The target is the quinol monooxygenase YgiN from Pseudonocardiaceae.

Target sequence: MILTITELLVVPGAEAEFLIAVDKALPELLGAAGCHSARLVRCTSAPERFVLLSEWATLESHTEDFYRSEAFLRWRDAVSEHLCEPPRVEHAEDLTGLITR

Starting minibinder sequence: GELFELAERRKLELEREILRAHARSPGIRELQRELIKAIWLFAAFAQGRPGRELEERFRRARSPEEKRRILEEYLAKGKEYVAAAVEAYLRALQ

A model of the two together, with the target as the first chain:
Amino acid sequence: MILTITELLVVPGAEAEFLIAVDKALPELLGAAGCHSARLVRCTSAPERFVLLSEWATLESHTEDFYRSEAFLRWRDAVSEHLCEPPRVEHAEDLTGLITR
Amino acid sequence: GELFELAERRKLELEREILRAHARSPGIRELQRELIKAIWLFAAFAQGRPGRELEERFRRARSPEEKRRILEEYLAKGKEYVAAAVEAYLRALQ
Repeated sequence: MILTITELLVVPGAEAEFLIAVDKALPELLGAAGCHSARLVRCTSAPERFVLLSEWATLESHTEDFYRSEAFLRWRDAVSEHLCEPPRVEHAEDLTGLITR
Repeated sequence: GELFELAERRKLELEREILRAHARSPGIRELQRELIKAIWLFAAFAQGRPGRELEERFRRARSPEEKRRILEEYLAKGKEYVAAAVEAYLRALQ
């Protein structure tokens, strides 16, 4: 299981419009093969800063299959509508199962 | 990796400064969106197999000349993805 961490900086004042755009486009992300879930969170001290947390079966399901798909292009277009900089995307192994035993 | 971390950090710092300064201009805003989308597509390349293979080659290279050639190949790929958007944006700033 891979957790993808996507940091998003929204044009100040466009946060509501950003949320509408992401909500409308969310099926493109959640419908991708290997995507198990998505959660959008907002930085409590900086309302223009968001983090998208998504779970993927494998790294390659995101970095190969999703990135090469038409769904990614539509997702990218929608998410980028209100960003003031390119997102930062990191992929991490979920180690929760090793630490909760 | 090390190669992508250095290039990415410097590039992002400059882009963030420029993008924030022009976010409020409607004509510039459209070019900004296209630049953001182009940079995201290049980042997708960098995270995929082709980009990871270049990073691995860079790490294994023994000479400064070989490292330079690999960096030039990486930058040429970056230009392939973003050149049109960057040119349009830079012209609008002049």

Every structure and binding outcome here is computed, and none has been measured.

## Variant 1

Q: Binder I36, in helix 2, rests against target L83, C84, E85 and P86. In what direction, if any, would I36V move predicted binding?

A: Sharply downward. No reliable complex emerges, perhaps because the shorter valine covers this target loop less well. The starting sequence remains the working design.

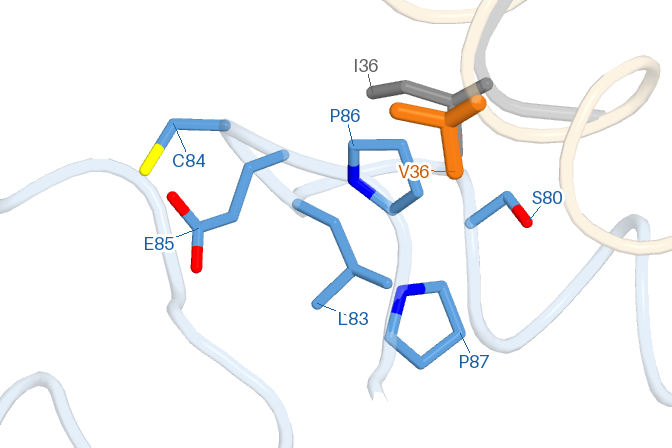
I36V near target L83, C84, E85 and P86, with the old side chain gray, the new one orange and target residues blue. Dashes in these pictures mark polar contacts in a single prediction; the discussion ignores those that don't recur across predictions.

## Variant 2

Q: Binder R20, in helix 1, has no consistent target contact. Does R20Y reduce the binder's predicted hold?

A: Yes, greatly. The binder's placement becomes uncertain, which the contacts do not explain. R20 stays.

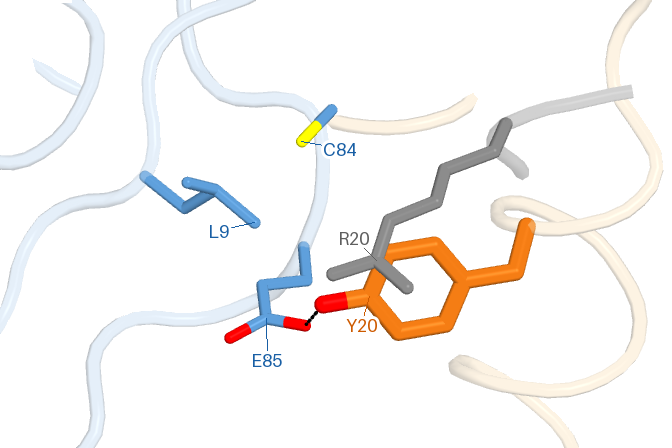
R20Y with target L9, C84 and E85.

## Variant 3

Q: Binder R52, in helix 3, only grazes target E60, T63 and E64. Any predicted binding penalty from R52Y?

A: Yes, a penalty, and no dependable binding mode. An aromatic ring may suit this acidic patch less well than a flexible polar side chain. R52 stays.

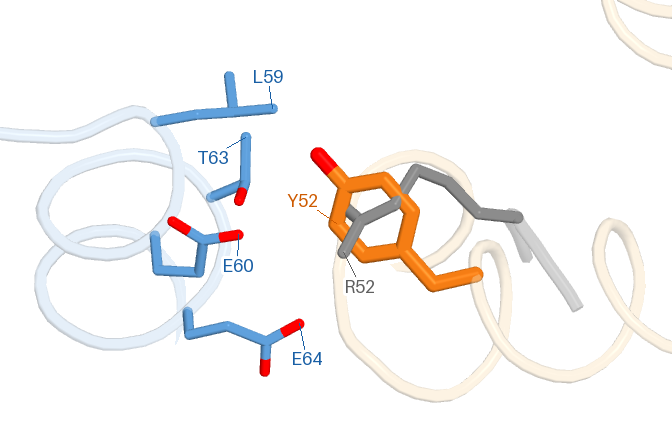
R52Y with target L59, E60, T63 and E64.

## Variant 4

Q: Binder K37, in helix 2, lies against target R76, D77 and S80, forming a salt bridge to D77 and a hydrogen bond from its backbone to R76. What does K37R do to the modelled strength of the complex?

A: Weakens it greatly, leaving no convincing arrangement. The charge is unchanged, so arginine's larger tip may be the difficulty. K37 stays.

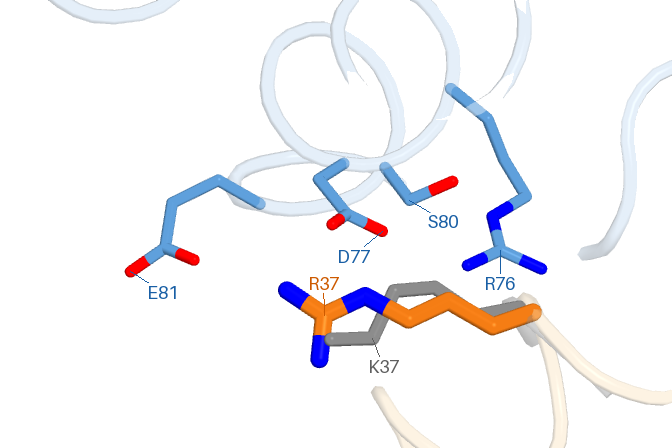
K37R with target R76, D77, S80 and E81.

## Variant 5

Q: Binder I39, in helix 2, leans on target P86. Is I39H a good or bad idea for predicted binding?

A: A good idea: predicted affinity rises greatly. H39 still meets P86, while binder L12 gains contact with target P86, binder Q32 hydrogen-bonds to the target C84 backbone, and binder Q47 reaches target T63. A flat ring against proline may seat the helix better. I39H enters the working design.

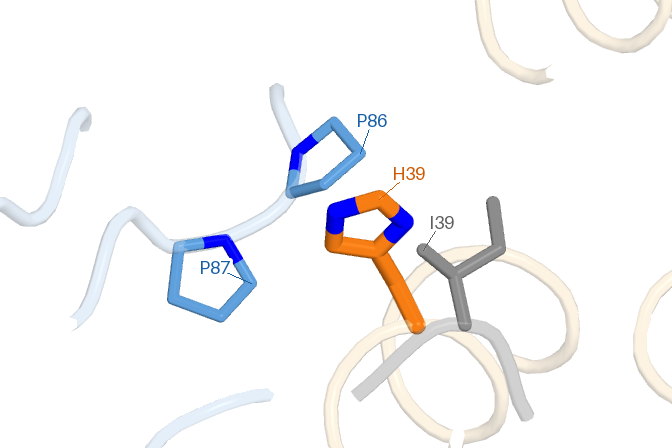
I39H with target P86 and P87.

## Variant 6

Q: Binder I36 still spans target L83 through P86. How would you characterise I36V with H39 present?

A: Very unfavourable for predicted binding. V36 touches target S80, L83 and E85 but lets go of C84 and P86, and binder K37 loses its backbone hydrogen bond to target R76. Isoleucine's extra carbon apparently matters in both backgrounds, and I36 stays.

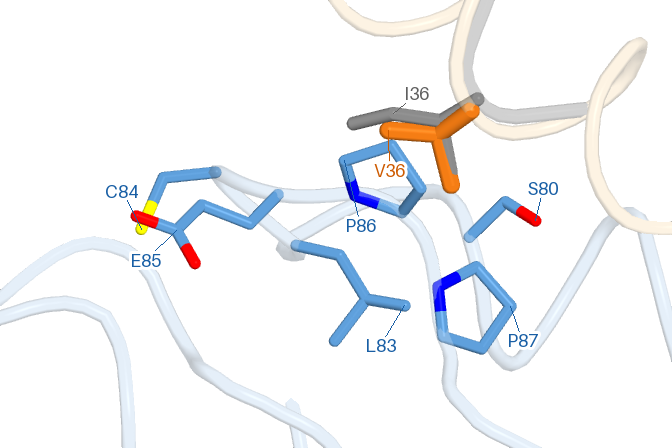
I36V with target S80, L83, C84, E85 and P86.

## Variant 7

Q: Binder A44, in helix 2, sits against target Y67. Which way, if any, would A44L move predicted binding?

A: Far downward. The model cannot place the binder reliably, probably because leucine needs more room than this close approach allows. A44 stays.

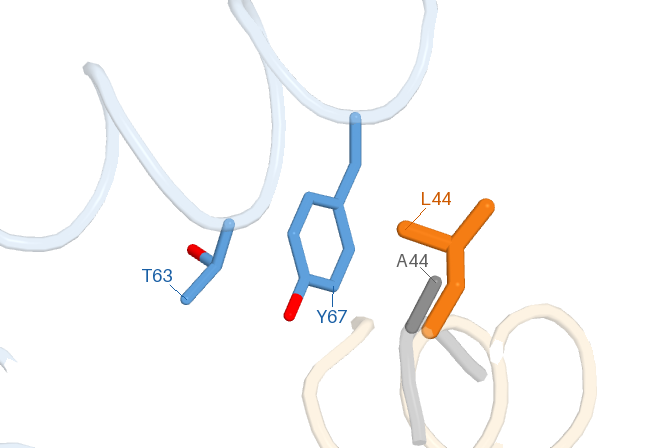
A44L with target T63 and Y67.

## Variant 8

Q: Binder K11, in helix 1, makes no lasting target contact. Does K11I loosen the predicted hold?

A: No, the predicted hold becomes firmer. I11 makes no lasting contact either, and binder L12 loses target P86, so contacts do not explain the gain. K11I joins I39H in the working design.

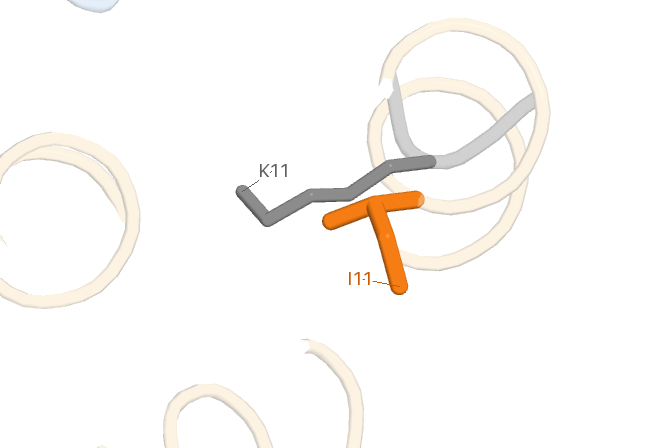
K11I, with no target residue close enough to draw.

## Variant 9

Q: Binder L41, in helix 2, contacts target R76. Any predicted penalty from L41F?

A: Yes, a large one, although F41 reaches target F72 and L73 as well as R76, and binder L12 and Q47 gain contacts. Binder K37 leaves target S80 and approaches the like-charged R76, while binder E8 loses its salt bridge to target R88. The ring may shift the helix unfavourably. L41 stays.

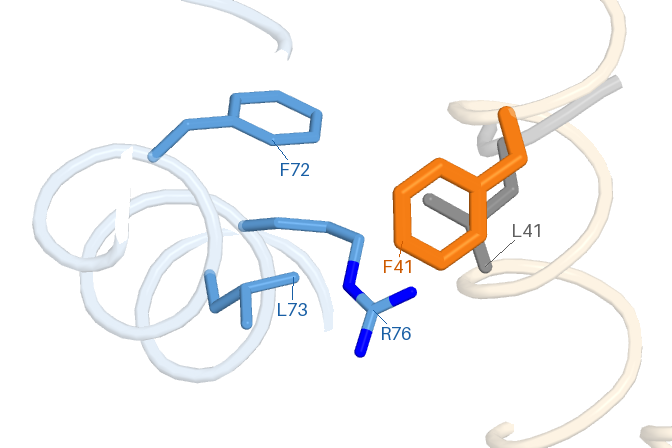
L41F with target F72, L73 and R76.

## Variant 10

Q: Binder R33, in helix 2, lies along target E81. What does R33A do to the complex's predicted strength?

A: Weakens it. A33 merely brushes target S80 and E81, and binder R29 loses its hydrogen bonds to the target backbone at E81 and L83. The long side chain probably steadies this end of the helix. R33 stays.

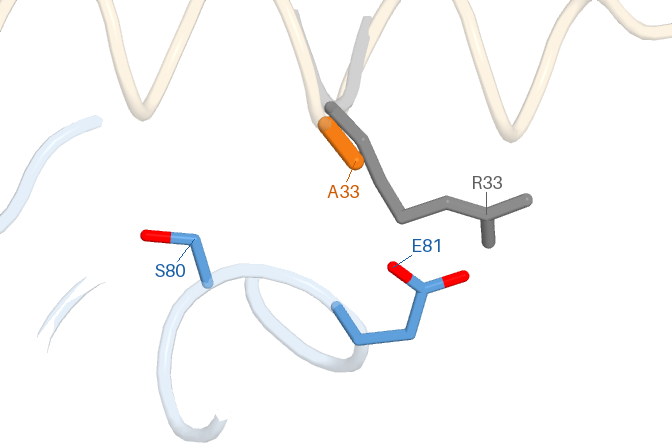
R33A with target S80 and E81.

## Variant 11

Q: Binder E8, in helix 1, forms a salt bridge with target R88. E8D: good idea or bad idea?

A: Neither, really: predicted binding holds steady. The shorter D8 hardly reaches R88, while binder L12 and Q47 gain packing against target P86 and V89, respectively. The bridge appears dispensable, but the working design keeps E8.

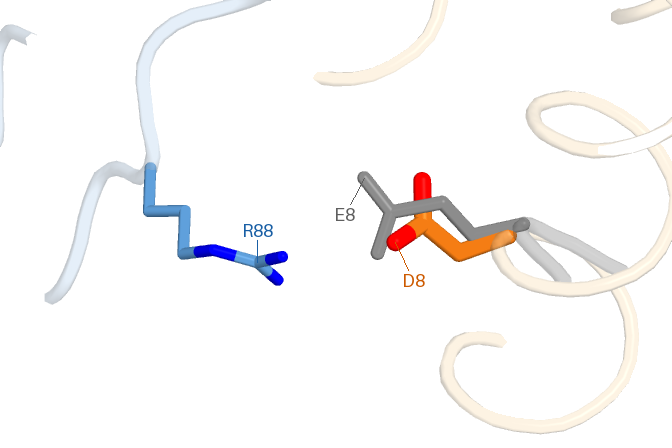
E8D with target R88.

## Variant 12

Q: Binder A43, in helix 2, has no regular target partner. How would you characterise the effect of A43I?

A: Favourable: predicted binding improves. I43 reaches target P87 and V89, and binder L12 regains target P86, although binder E8 loses its bridge to target R88. Covering more nonpolar surface probably accounts for the gain. The working design becomes K11I+I39H+A43I.

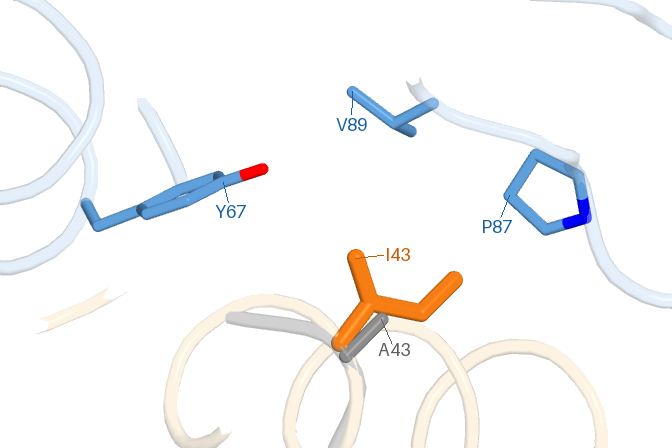
A43I with target Y67, P87 and V89.

## Variant 13

Q: Binder I43 now covers target P87 and V89. In what direction, if any, would I43L move predicted binding?

A: It stays about where it is. L43 meets the same two residues, suggesting that this patch accepts either hydrophobic shape. I43 is kept.

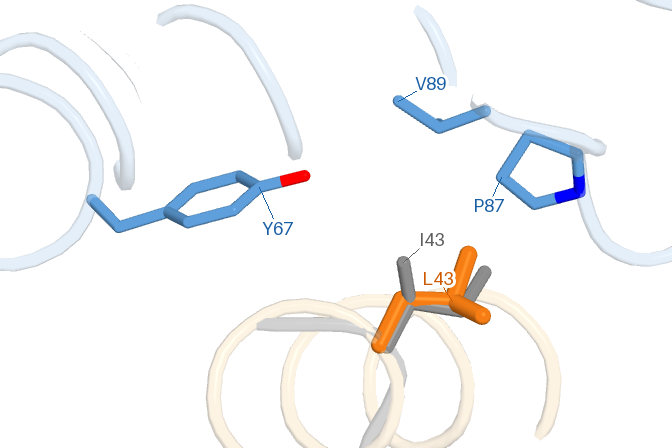
I43L with target Y67, P87 and V89.

## Variant 14

Q: Binder A38, in helix 2, just skims target R76. Does A38G reduce the predicted hold?

A: No, it is essentially unaffected. G38 keeps the same marginal contact, and the helix apparently tolerates glycine's flexibility here. A38 is kept.

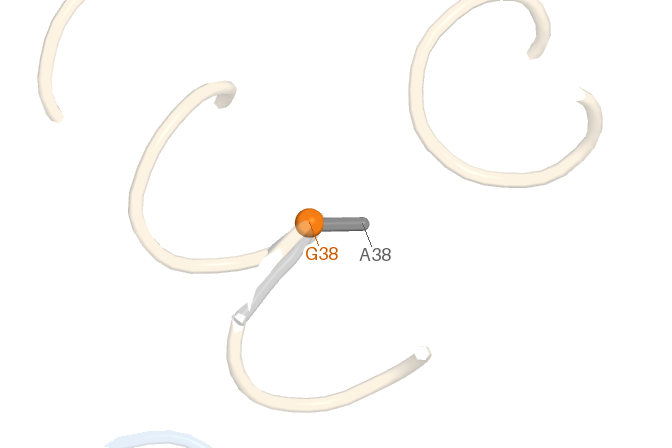
A38G, with no target residue near enough to show.

## Variant 15

Q: Binder R49, in helix 3, engages target E64 through packing, a salt bridge and a hydrogen bond from its own backbone, but lies near positively charged target R68. Any predicted penalty from R49S?

A: None, and no bonus either. S49 keeps the backbone bond and adds a side-chain hydrogen bond to E64. That bond and reduced repulsion may offset the lost bridge. R49 is kept.

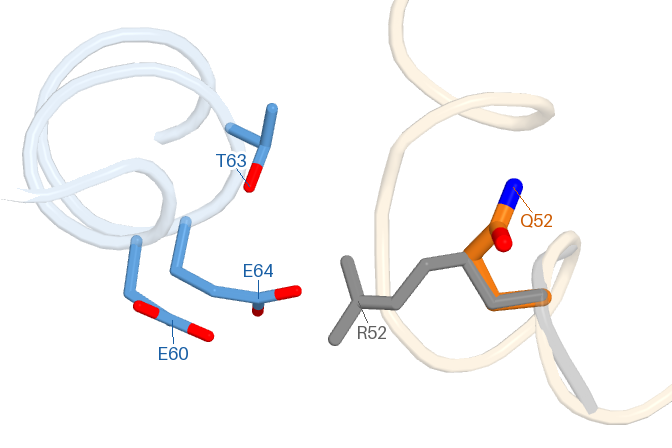
R49S with target E64 and R68.

## Variant 16

Q: Binder R52 now forms a salt bridge with target E64. What does R52Q do to the complex's modelled strength?

A: Nothing notable, although Q52 has no persistent target contact. This suggests that the R52Y penalty comes from tyrosine more than from lost charge, though the backgrounds differ. R52 is kept.

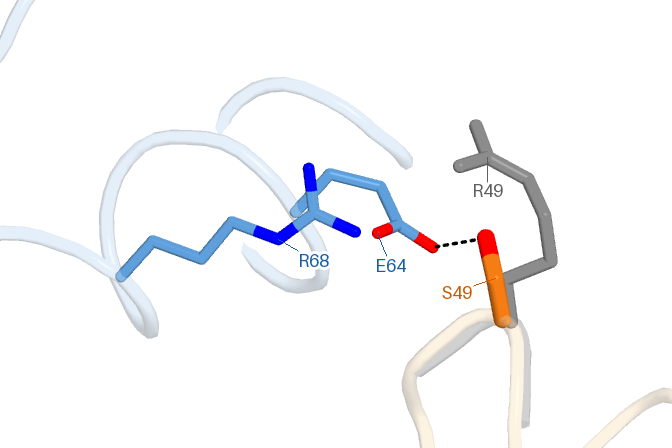
R52Q with target E60, T63 and E64.

## Variant 17

Q: Binder Q32, in helix 2, hydrogen-bonds to the target C84 backbone. Is Q32H a good or bad idea?

A: Neither: predicted binding holds steady. H32 preserves the bond, which probably explains the tolerance, and also rests against C84. Binder K37 gains a salt bridge to target D77, while binder Q47 loses target T63. Q32 is kept.

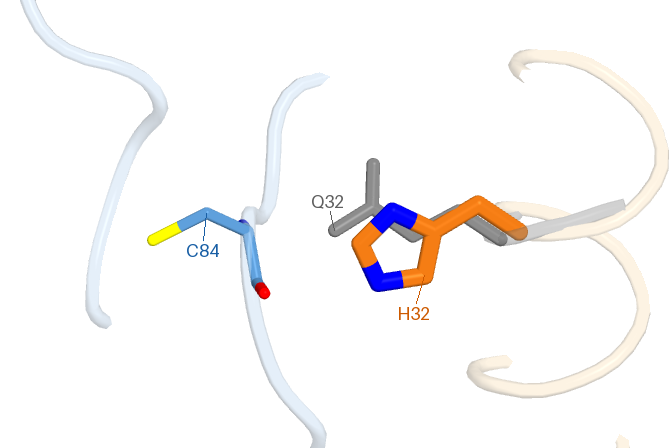
Q32H with target C84.

## Variant 18

Q: Binder L41 now only brushes target F72, L73 and R76. How would you characterise L41F with I43 present?

A: Neutral: predicted binding is about the same. F41 settles against all three, while binder I36 contacts target S80 and binder W40 hydrogen-bonds to it. Only A43I separates this from variant 9, so I43 may seat the helix in a way that accommodates the ring. L41 is kept.

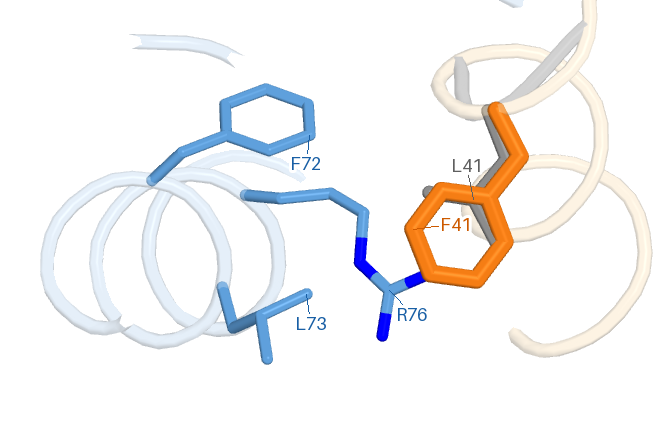
L41F with target F72, L73 and R76.

## The final design

The best design overall is K11I+I39H+A43I. It is predicted to bind far better than the start, and its interface is modelled with confidence.

Final sequence: GELFELAERRILELEREILRAHARSPGIRELQRELIKAHWLFIAFAQGRPGRELEERFRRARSPEEKRRILEEYLAKGKEYVAAAVEAYLRALQ

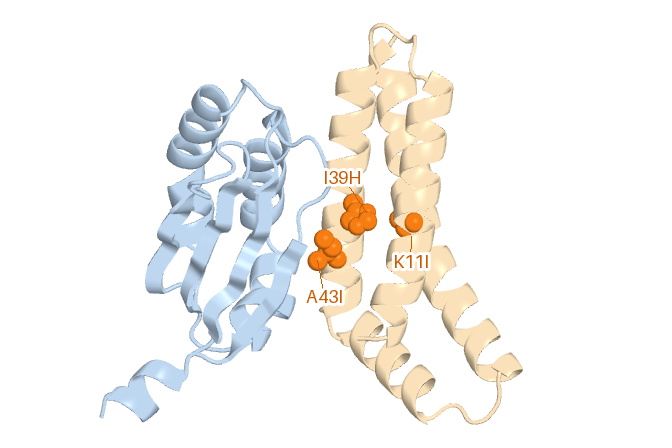
The whole final complex, with the target pale blue, the binder pale orange and side chains that differ from the start as orange spheres.

## What this target wants

The predictions favour a binder whose helix 2 covers the target's L83–P87 loop and the neighbouring helical surface. On the binder, that means isoleucine at 36, histidine at 39, isoleucine or leucine at 43, and a small alanine at 44. Binder W40 lies against target F72, R76, V79 and P87, and binder Q47 hydrogen-bonds to target Y67, H91 and the V89 backbone. Both look central, though neither is tested by mutation.

Along target R76–E81, the predictions favour lysine at binder position 37 and arginine at 33, with binder R29 bonding to the target backbone. Away from the interface, they prefer isoleucine to lysine at binder position 11. The salt bridges from binder positions 8, 49 and 52 each appear dispensable.

The binder changes predicted to be worth avoiding are shortening I36 or R33, enlarging A44, swapping K37 for arginine, and placing tyrosine at 20 or 52. Phenylalanine at 41 adds contacts but is at best neutral for predicted binding.